# Recognizing an acidic helical surface on ribosomal protein uL29

A surface rich in carboxylates is comfortable in water, and a binder that covers it must make up for the hydration it strips away. Large ribosomal subunit protein uL29 poses this problem, here to an antibody Fv. The structures and binding effects that follow are all inferred by computation, and none has been measured.

The target: MTILHPSEIRDMTPAEREAELEELETELLNSKAVQAAGGAPEDPGRIKEIRRAIARIKTIQREEGDLE

The starting antibody: VH: EVQLVESGGGLVQPGGSLRLSCAASGFSSSKSDVHWVRQAPGKGLEWVASIELDGGDTSYADSVKGRFTISADTSKNTAYLQMNSLRAEDTAVYYCARTGIAISRSRAFAYWGQGTLVTVSS VL: DIQMTQSPSSLSASVGDRVTITCRASQSIDNNLAWYQQKPGKAPKLLIYSASILRSGVPSRFSGSRSGTDFTLTISSLQPEDFATYYCQQTSSTPYTFGQGTKVEIK

Computed backbone of the complex, before any changes:
Amino acid sequence: MTILHPSEIRDMTPAEREAELEELETELLNSKAVQAAGGAPEDPGRIKEIRRAIARIKTIQREEGDLE
Amino acid sequence: EVQLVESGGGLVQPGGSLRLSCAASGFSSSKSDVHWVRQAPGKGLEWVASIELDGGDTSYADSVKGRFTISADTSKNTAYLQMNSLRAEDTAVYYCARTGIAISRSRAFAYWGQGTLVTVSS
Amino acid sequence: DIQMTQSPSSLSASVGDRVTITCRASQSIDNNLAWYQQKPGKAPKLLIYSASILRSGVPSRFSGSRSGTDFTLTISSLQPEDFATYYCQQTSSTPYTFGQGTKVEIK
């Protein structure tokens, strides 16, 4: 589960973008908590892709006017 | 906010037909799969049917093949389950569910409606 | 078809207990396993997907793990709101089969 293309994000509704953002931010937070506790990280490449997806969603939310 | 609402349940005699609806709001029309899951009174969950909104592919449990048809009208953001040749063992609460959005690529059923009761009885 | 064997069928526990529920798949499903919580009269609620990923809004006391075809849901410290029925589901291929459920009751 690696890639979220900008076109896929643009096809989402504002509600869908917010829901996916919340999900990715939670996954990132949980991955950081496991790593800080000394557990094995899930997959370094997945963490990087999560951060990229979050950034893309936030950019498109701004472009589409999802603000509030 | 994303929401699913089922309707169309009721009491029907064996051999009869019903059409269930699953109205969606807050979802794009093309990106997640729709599923029907049923639960007989006091029993566990049973997957019934799925439709991929991107491409229209359908799948059915063996217990309903040939009797049930899943479809979708993306312009109305609504999925349907046409149930024909109903039997007593089809009595259940029917839930519609949708997978997570494309980001996770998970097939897990992230969103569920409240369910609609179908009772098949003489 | 992939069968999901869930155990136990029911358990009694006290608030604060560590609870473990298991599911075994009849063949490999990789990480394509979800856990759901269902309370009486309500729709199931997704807790965990991809075997170990916690759904947003689900308390951190819930966790999932995998060893081969054996999957475990753990509640580290049971709370009053956790008394419910839990289901696993394989999401690898149709039919997307569920386990039979585990009812968690107050001791």

Antibody residues are marked HC (heavy chain) or LC (light chain) and numbered sequentially along each chain; unmarked residues belong to the target. Each mutant is built from the best design so far, the incumbent, and judged against it.

## The heavy-chain loops

The first mutant has arginine in place of HC Lys31 and leucine in place of HC Ile101. The starting antibody cannot be placed reliably on the target, so the old contacts are unknown. On this prediction, the swaps would make binding stronger, and the mutant becomes the incumbent. HC Arg31 rests against Asp11 and Met12, and HC Leu101 against Glu23. Either could be helping to settle the complex.

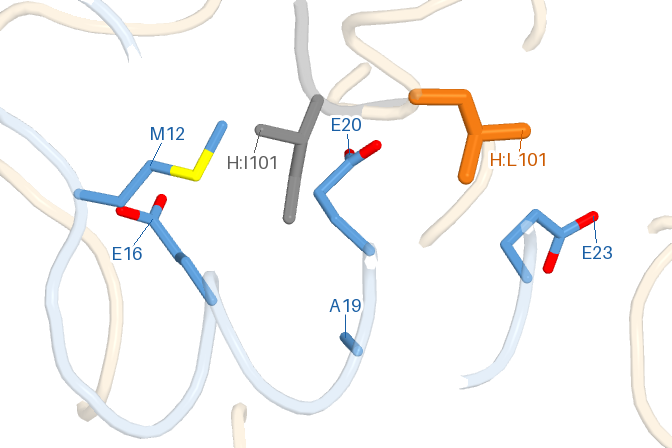
Leucine (orange) in place of HC Ile101 (gray), with target residues including Met12, Glu20 and Glu23 in blue. Only one of the repeated predictions is pictured each time, with dashes for its possible hydrogen bonds; a bond that most other predictions lack is treated as absent in the text.

Next come arginine in place of HC Gly100, which grazes Glu20, and leucine in place of HC Ile103, which lies against Leu4 and Leu24. This mutant is predicted to bind more weakly than the incumbent. No dependable arrangement emerges, which suggests that adding positive charge near carboxylates is not sufficient.

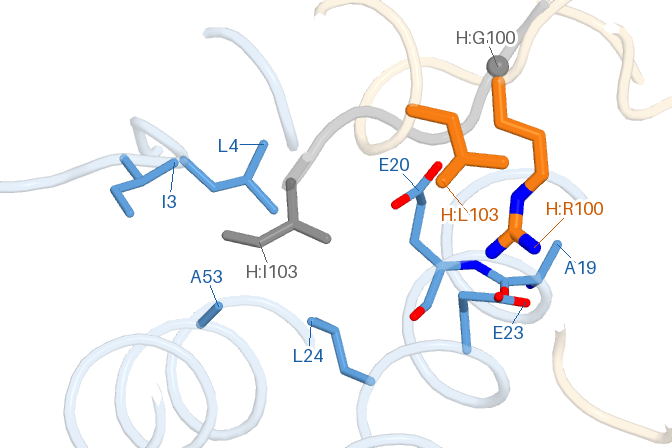
Arginine at HC 100 and leucine at HC 103, overlaid on the earlier pose near Leu4, Glu20, Glu23 and Leu24.

Tyrosine in place of HC Gly26, whose backbone hydrogen-bonds to Thr13, is paired with lysine in place of HC Phe27, which brushes Thr13 and Glu16. The takeaway is that predicted binding deteriorates. The complex becomes too uncertain for contacts to explain why.

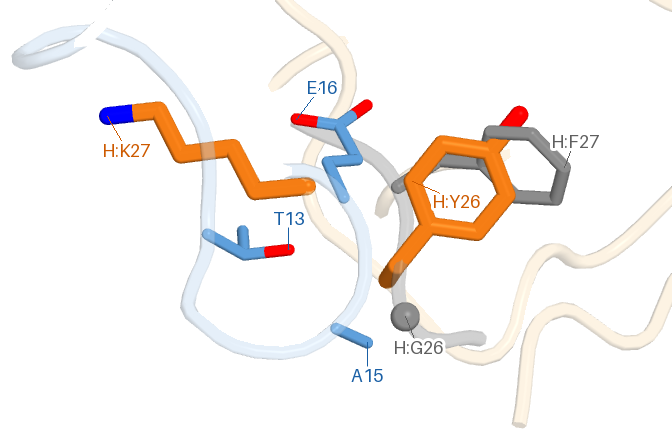
Tyrosine at HC 26 and lysine at HC 27, with Thr13, Ala15 and Glu16.

## The third heavy loop and its neighbors

Another mutant carries isoleucine in place of HC Gly100, at the edge of Glu20, and serine in place of LC Arg55, which forms a salt bridge with Glu23. Bearing these swaps, the antibody is predicted to bind less strongly, and it finds no settled position. Serine cannot supply the lost charge, though the branched isoleucine may also fit poorly.

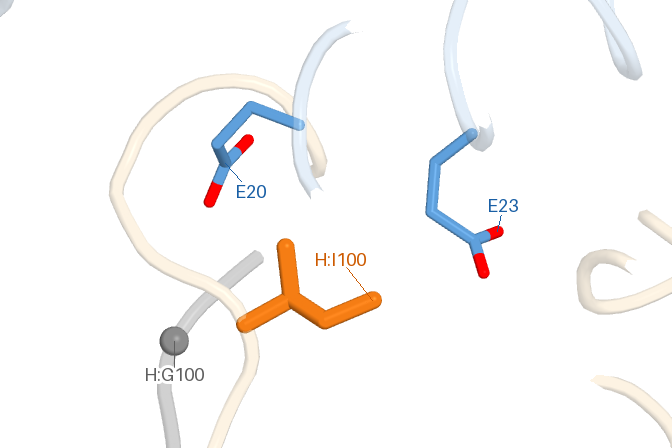
Isoleucine in place of HC Gly100, with Glu20 and Glu23.

Tryptophan in place of HC Tyr111 accompanies isoleucine in place of LC Ser56. The tyrosine only skims Ala19, whereas the serine nestles against Glu22, Glu23 and Thr26, hydrogen-bonding to Glu23 through backbone and side chain. There is reason to expect far weaker binding. With no reliable geometry to inspect, crowding at either site is only a conjecture.

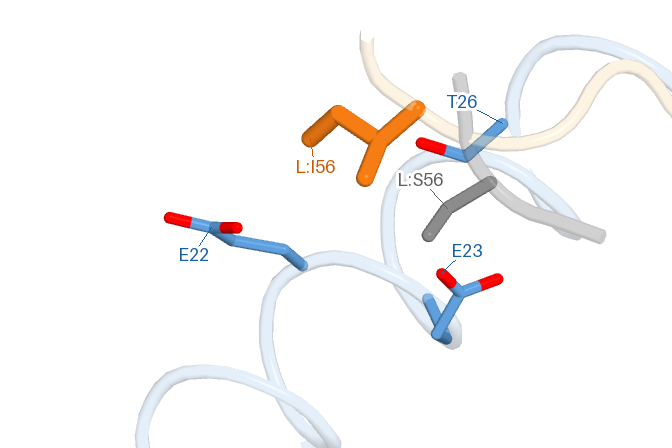
Isoleucine in place of LC Ser56, with Glu22, Glu23 and Thr26.

Tyrosine in place of HC Phe27, lightly touching Thr13 and Glu16, comes with glycine in place of HC Arg105, which hydrogen-bonds to the Ile3 backbone and pairs with Glu8. As modelled, the swaps probably leave the antibody binding less tightly. Its position is no longer well defined, perhaps because the arginine's polar tether is gone.

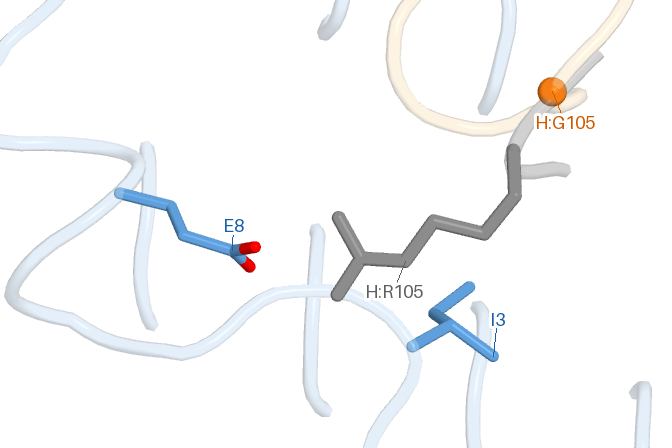
Glycine in place of HC Arg105, with Ile3 and Glu8.

## The Met12 loop and the adjoining helix

Arginine in place of HC Ser28, whose backbone hydrogen-bonds to Glu16, is combined with methionine in place of HC Gly100, which scarcely reaches Glu20. On this prediction, binding would be stronger, and both swaps pass into the incumbent.

HC Arg28 keeps the Glu16 bond, lies along Met12 and Thr13, and hydrogen-bonds to the backbones of Asp11 and Met12, despite the like charge of Arg17 nearby. Carbonyls at a helix end are natural partners for a guanidinium group. HC Met100 spreads over Ala19, Glu20 and Glu23, plausibly exploiting the nonpolar stems of the glutamates.

The antibody also shifts. HC Val2, HC Phe27 and the HC Ser29 backbone engage Glu16, while HC Leu101 leaves Glu23, HC Ile103 leaves Leu24, and HC Arg105 releases Ile3. Neither swap can claim the gain alone.

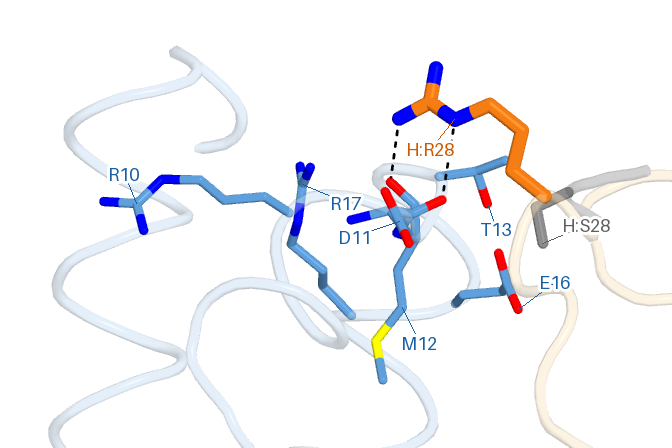
Arginine in place of HC Ser28, with Asp11, Met12, Thr13, Glu16 and Arg17.

The next mutant has arginine in place of HC Gly26, the backbone partner of Thr13, and glycine in place of LC Ser56, which meets Glu22, Glu23 and Thr26. Its predicted binding is weaker than that of the incumbent. The arginine retains the Thr13 bond and adds contact with Ala15, but the glycine keeps only the backbone bond to Glu23. The lost serine contacts may outweigh the addition.

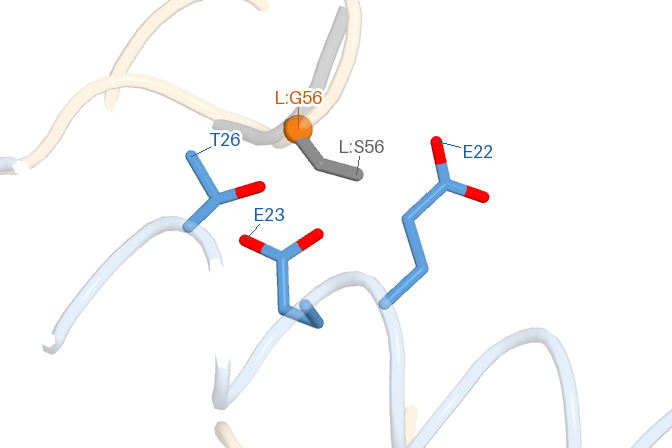
Glycine in place of LC Ser56, with Glu22, Glu23 and Thr26.

At the same patch, arginine in place of LC Ser56 joins tryptophan in place of LC Tyr49, a framework residue that leans on Glu23 and hydrogen-bonds to it and Glu27. Here the computed verdict is that binding deteriorates sharply, and no credible complex remains. Both hydroxyls give way to larger groups, which may disrupt the bonding around Glu23.

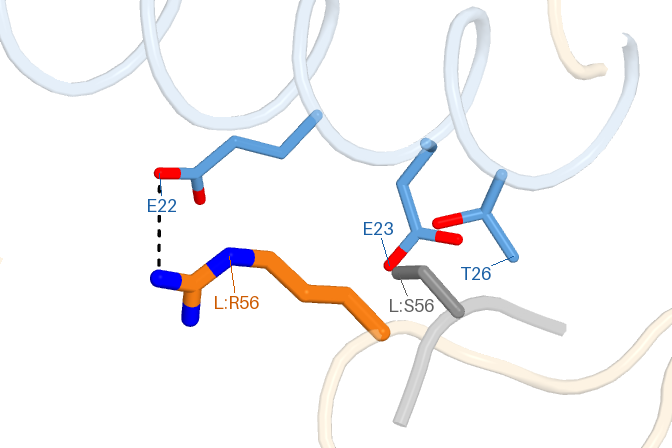
Arginine in place of LC Ser56, with Glu22, Glu23 and Thr26.

Tyrosine in place of the same LC Ser56 comes with glutamine in place of HC Arg105, now close to the like-charged Arg46. So substituted, the antibody is predicted to bind with about the same strength, and the incumbent stays. The glutamine touches Met1, and HC Ile103 loses contact with Glu23. The tyrosine preserves the serine's packing and backbone bond but not its side-chain bond, which may therefore be dispensable, unless relief of the charge repulsion masks its loss.

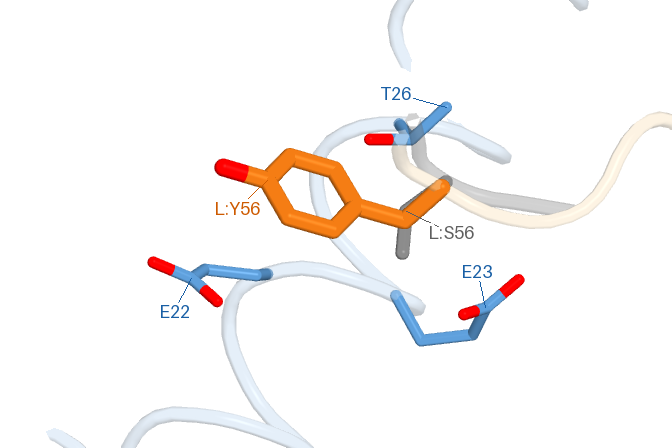
Tyrosine in place of LC Ser56, with Glu22, Glu23 and Thr26.

Serine in place of HC Arg28, which spans Asp11 to Thr13, is tested with leucine in place of HC Met100, which covers Ala19, Glu20 and Glu23. Probably, by the model, this leaves binding less tight. The serine still bonds to Asp11 and Glu16 but gives up Met12 and Thr13, and the leucine misses Ala19. HC Ser29 also loses its Glu16 bond, and HC Arg31 its hold on Glu8. Reach may matter at either position.

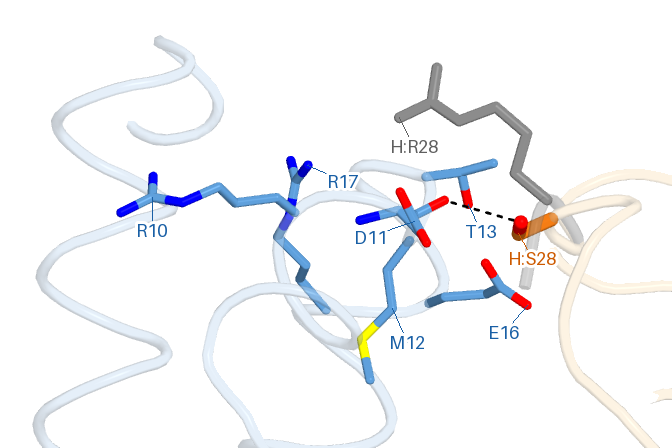
Serine in place of HC Arg28, with Asp11, Met12, Thr13 and Glu16.

## From the amino terminus to the helix face

Asparagine in place of HC Ala102 is paired with tyrosine in place of HC Arg105, the neighbor of Arg46. The alanine sits against Leu24 and hydrogen-bonds to Glu20 through its backbone. On this prediction, the pair would weaken binding. The asparagine makes no lasting contact, and the tyrosine merely grazes Thr2 and Leu4. HC Ile103 trades Glu23 for Leu24, while HC Val2 loses Glu16 and HC Met100 loses Ala19. A larger, polar group may be unwelcome beside Leu24.

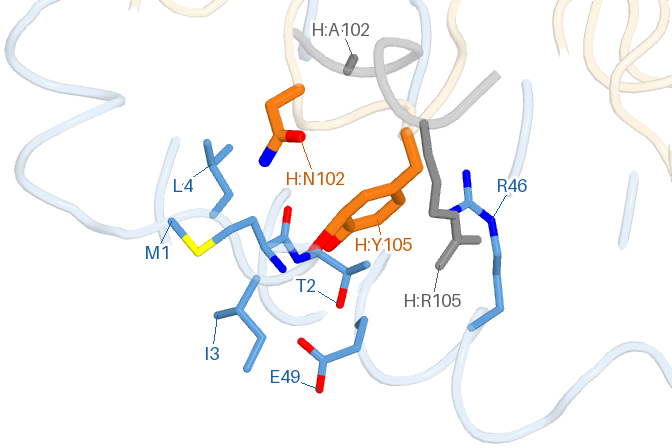
Asparagine at HC 102 and tyrosine at HC 105, with the old binder overlaid on the new pose near Thr2, Leu4 and Arg46.

Lysine in place of HC Arg28, along the Met12 loop, accompanies asparagine in place of HC Ser29; both old residues bond to Glu16 through their backbones. Modelled binding is about on par with the incumbent, which is retained. The Glu16 bonds survive, and the lysine touches Asp11 and Met12 without hydrogen-bonding to them. Compensation may come from the asparagine, which meets Met12 and bonds backbone to backbone with Asp11, or from a new contact between HC Ala102 and Glu23.

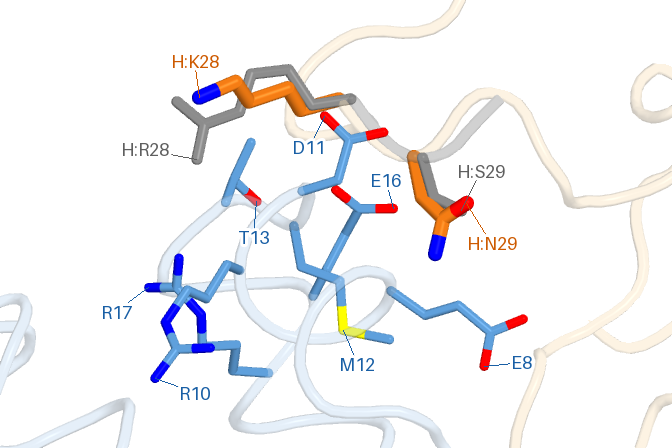
Lysine at HC 28 and asparagine at HC 29, with Asp11, Met12, Thr13 and Glu16.

Tyrosine in place of HC Arg31, now salt-bridged to Glu8, comes with alanine in place of HC Met100, over Ala19, Glu20 and Glu23. The upshot is that predicted binding declines. The tyrosine touches Glu8 without pairing with its charge, and the alanine hardly reaches Glu20. Either loss could be responsible, and HC Arg105 regaining its Ile3 bond apparently does not compensate.

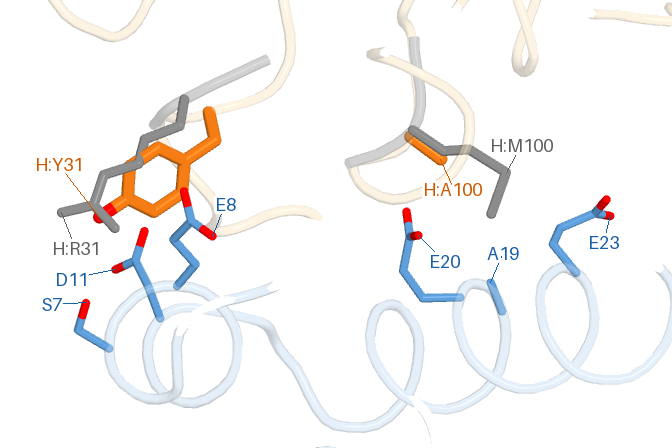
Tyrosine at HC 31 and alanine at HC 100, with Glu8, Ala19, Glu20 and Glu23.

Tryptophan in place of HC Phe27, which rests on Glu16, is combined with arginine in place of HC Ser104, which has no consistent target partner. Bearing these swaps, the antibody is predicted to bind far more strongly, and it becomes the incumbent. The tryptophan stays against Glu16, while HC Arg104 hydrogen-bonds to the Ile3 backbone and forms a salt bridge with Glu8. HC Arg31 gives up its own bridge to Glu8, and HC Ile103 leaves Glu23. The new arginine plausibly anchors the amino-terminal segment as HC Arg105 once did, though the broader indole ring may share the credit.

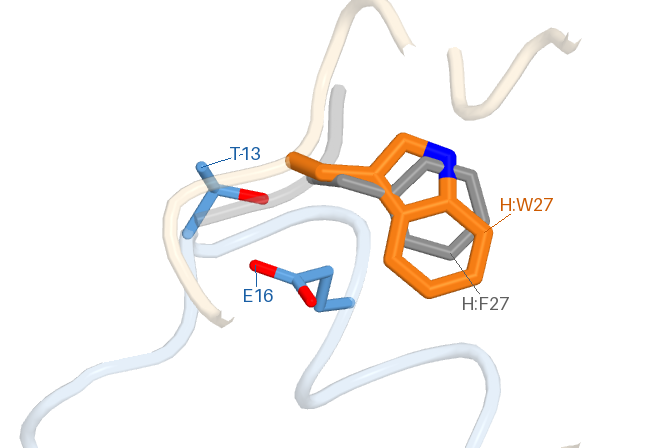
Tryptophan in place of HC Phe27, with Thr13 and Glu16.

Tryptophan in place of HC Arg28, bonded to the Asp11 and Met12 backbones, joins asparagine in place of LC Tyr49, bonded to Glu23 and Glu27. There is reason to expect much weaker binding, and the antibody's placement becomes uncertain. An indole probably cannot reproduce the guanidinium's bonds, and asparagine may be too short to stand in for tyrosine.

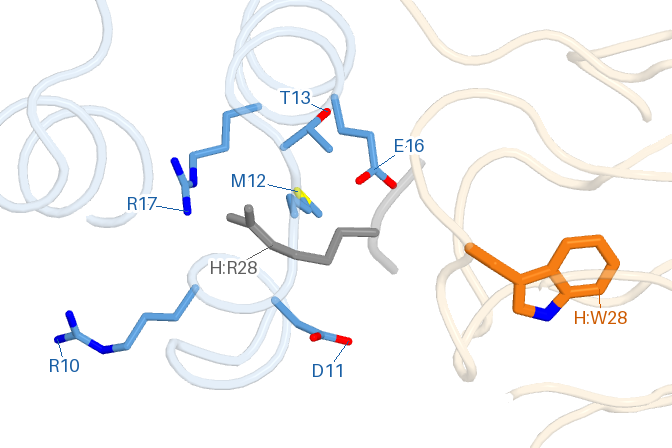
Tryptophan in place of HC Arg28, overlaid on the earlier pose near Asp11, Met12, Thr13 and Glu16.

## The interface as a whole

The best design carries HC Trp27, HC Arg28, HC Arg31, HC Met100, HC Leu101 and HC Arg104, with the light chain unchanged. Its predicted binding is far better than that of the start, although the modelled interface is only moderately certain.

Its sequence: VH: EVQLVESGGGLVQPGGSLRLSCAASGWRSSRSDVHWVRQAPGKGLEWVASIELDGGDTSYADSVKGRFTISADTSKNTAYLQMNSLRAEDTAVYYCARTMLAIRRSRAFAYWGQGTLVTVSS VL: DIQMTQSPSSLSASVGDRVTITCRASQSIDNNLAWYQQKPGKAPKLLIYSASILRSGVPSRFSGSRSGTDFTLTISSLQPEDFATYYCQQTSSTPYTFGQGTKVEIK

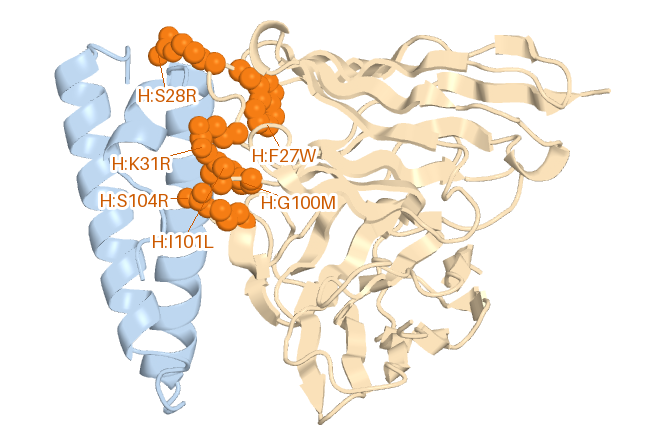
The final complex, with the target pale blue, the antibody pale orange and the side chains that differ from the start as orange spheres.

The predictions favor long, positively charged side chains where they have specific partners: HC 28 at the backbone of Asp11 and Met12, HC 104 at Ile3 and Glu8, and LC 55 at Glu23. Alongside these they favor close packing, with an aromatic ring at HC 27 on Glu16, a flexible methionine at HC 100 across the helix, leucine at HC 101 on Met12, and a small alanine at HC 102 against Leu24. Heavy-chain backbone groups satisfy Glu16 and Glu20, while LC Tyr49 and LC Ser56 hydrogen-bond to Glu23.

Because the swaps come in pairs, the cautions are provisional. The predictions argue against replacing LC Tyr49, shortening HC Met100, enlarging HC Ala102, or putting serine or tryptophan at HC 28. At LC 56, tyrosine appears tolerable, whereas glycine, isoleucine and arginine occur only in poorer mutants. Acidic as the target is, positive charge appears to help only where it can reach a carboxylate or backbone carbonyl without disturbing the surrounding fit.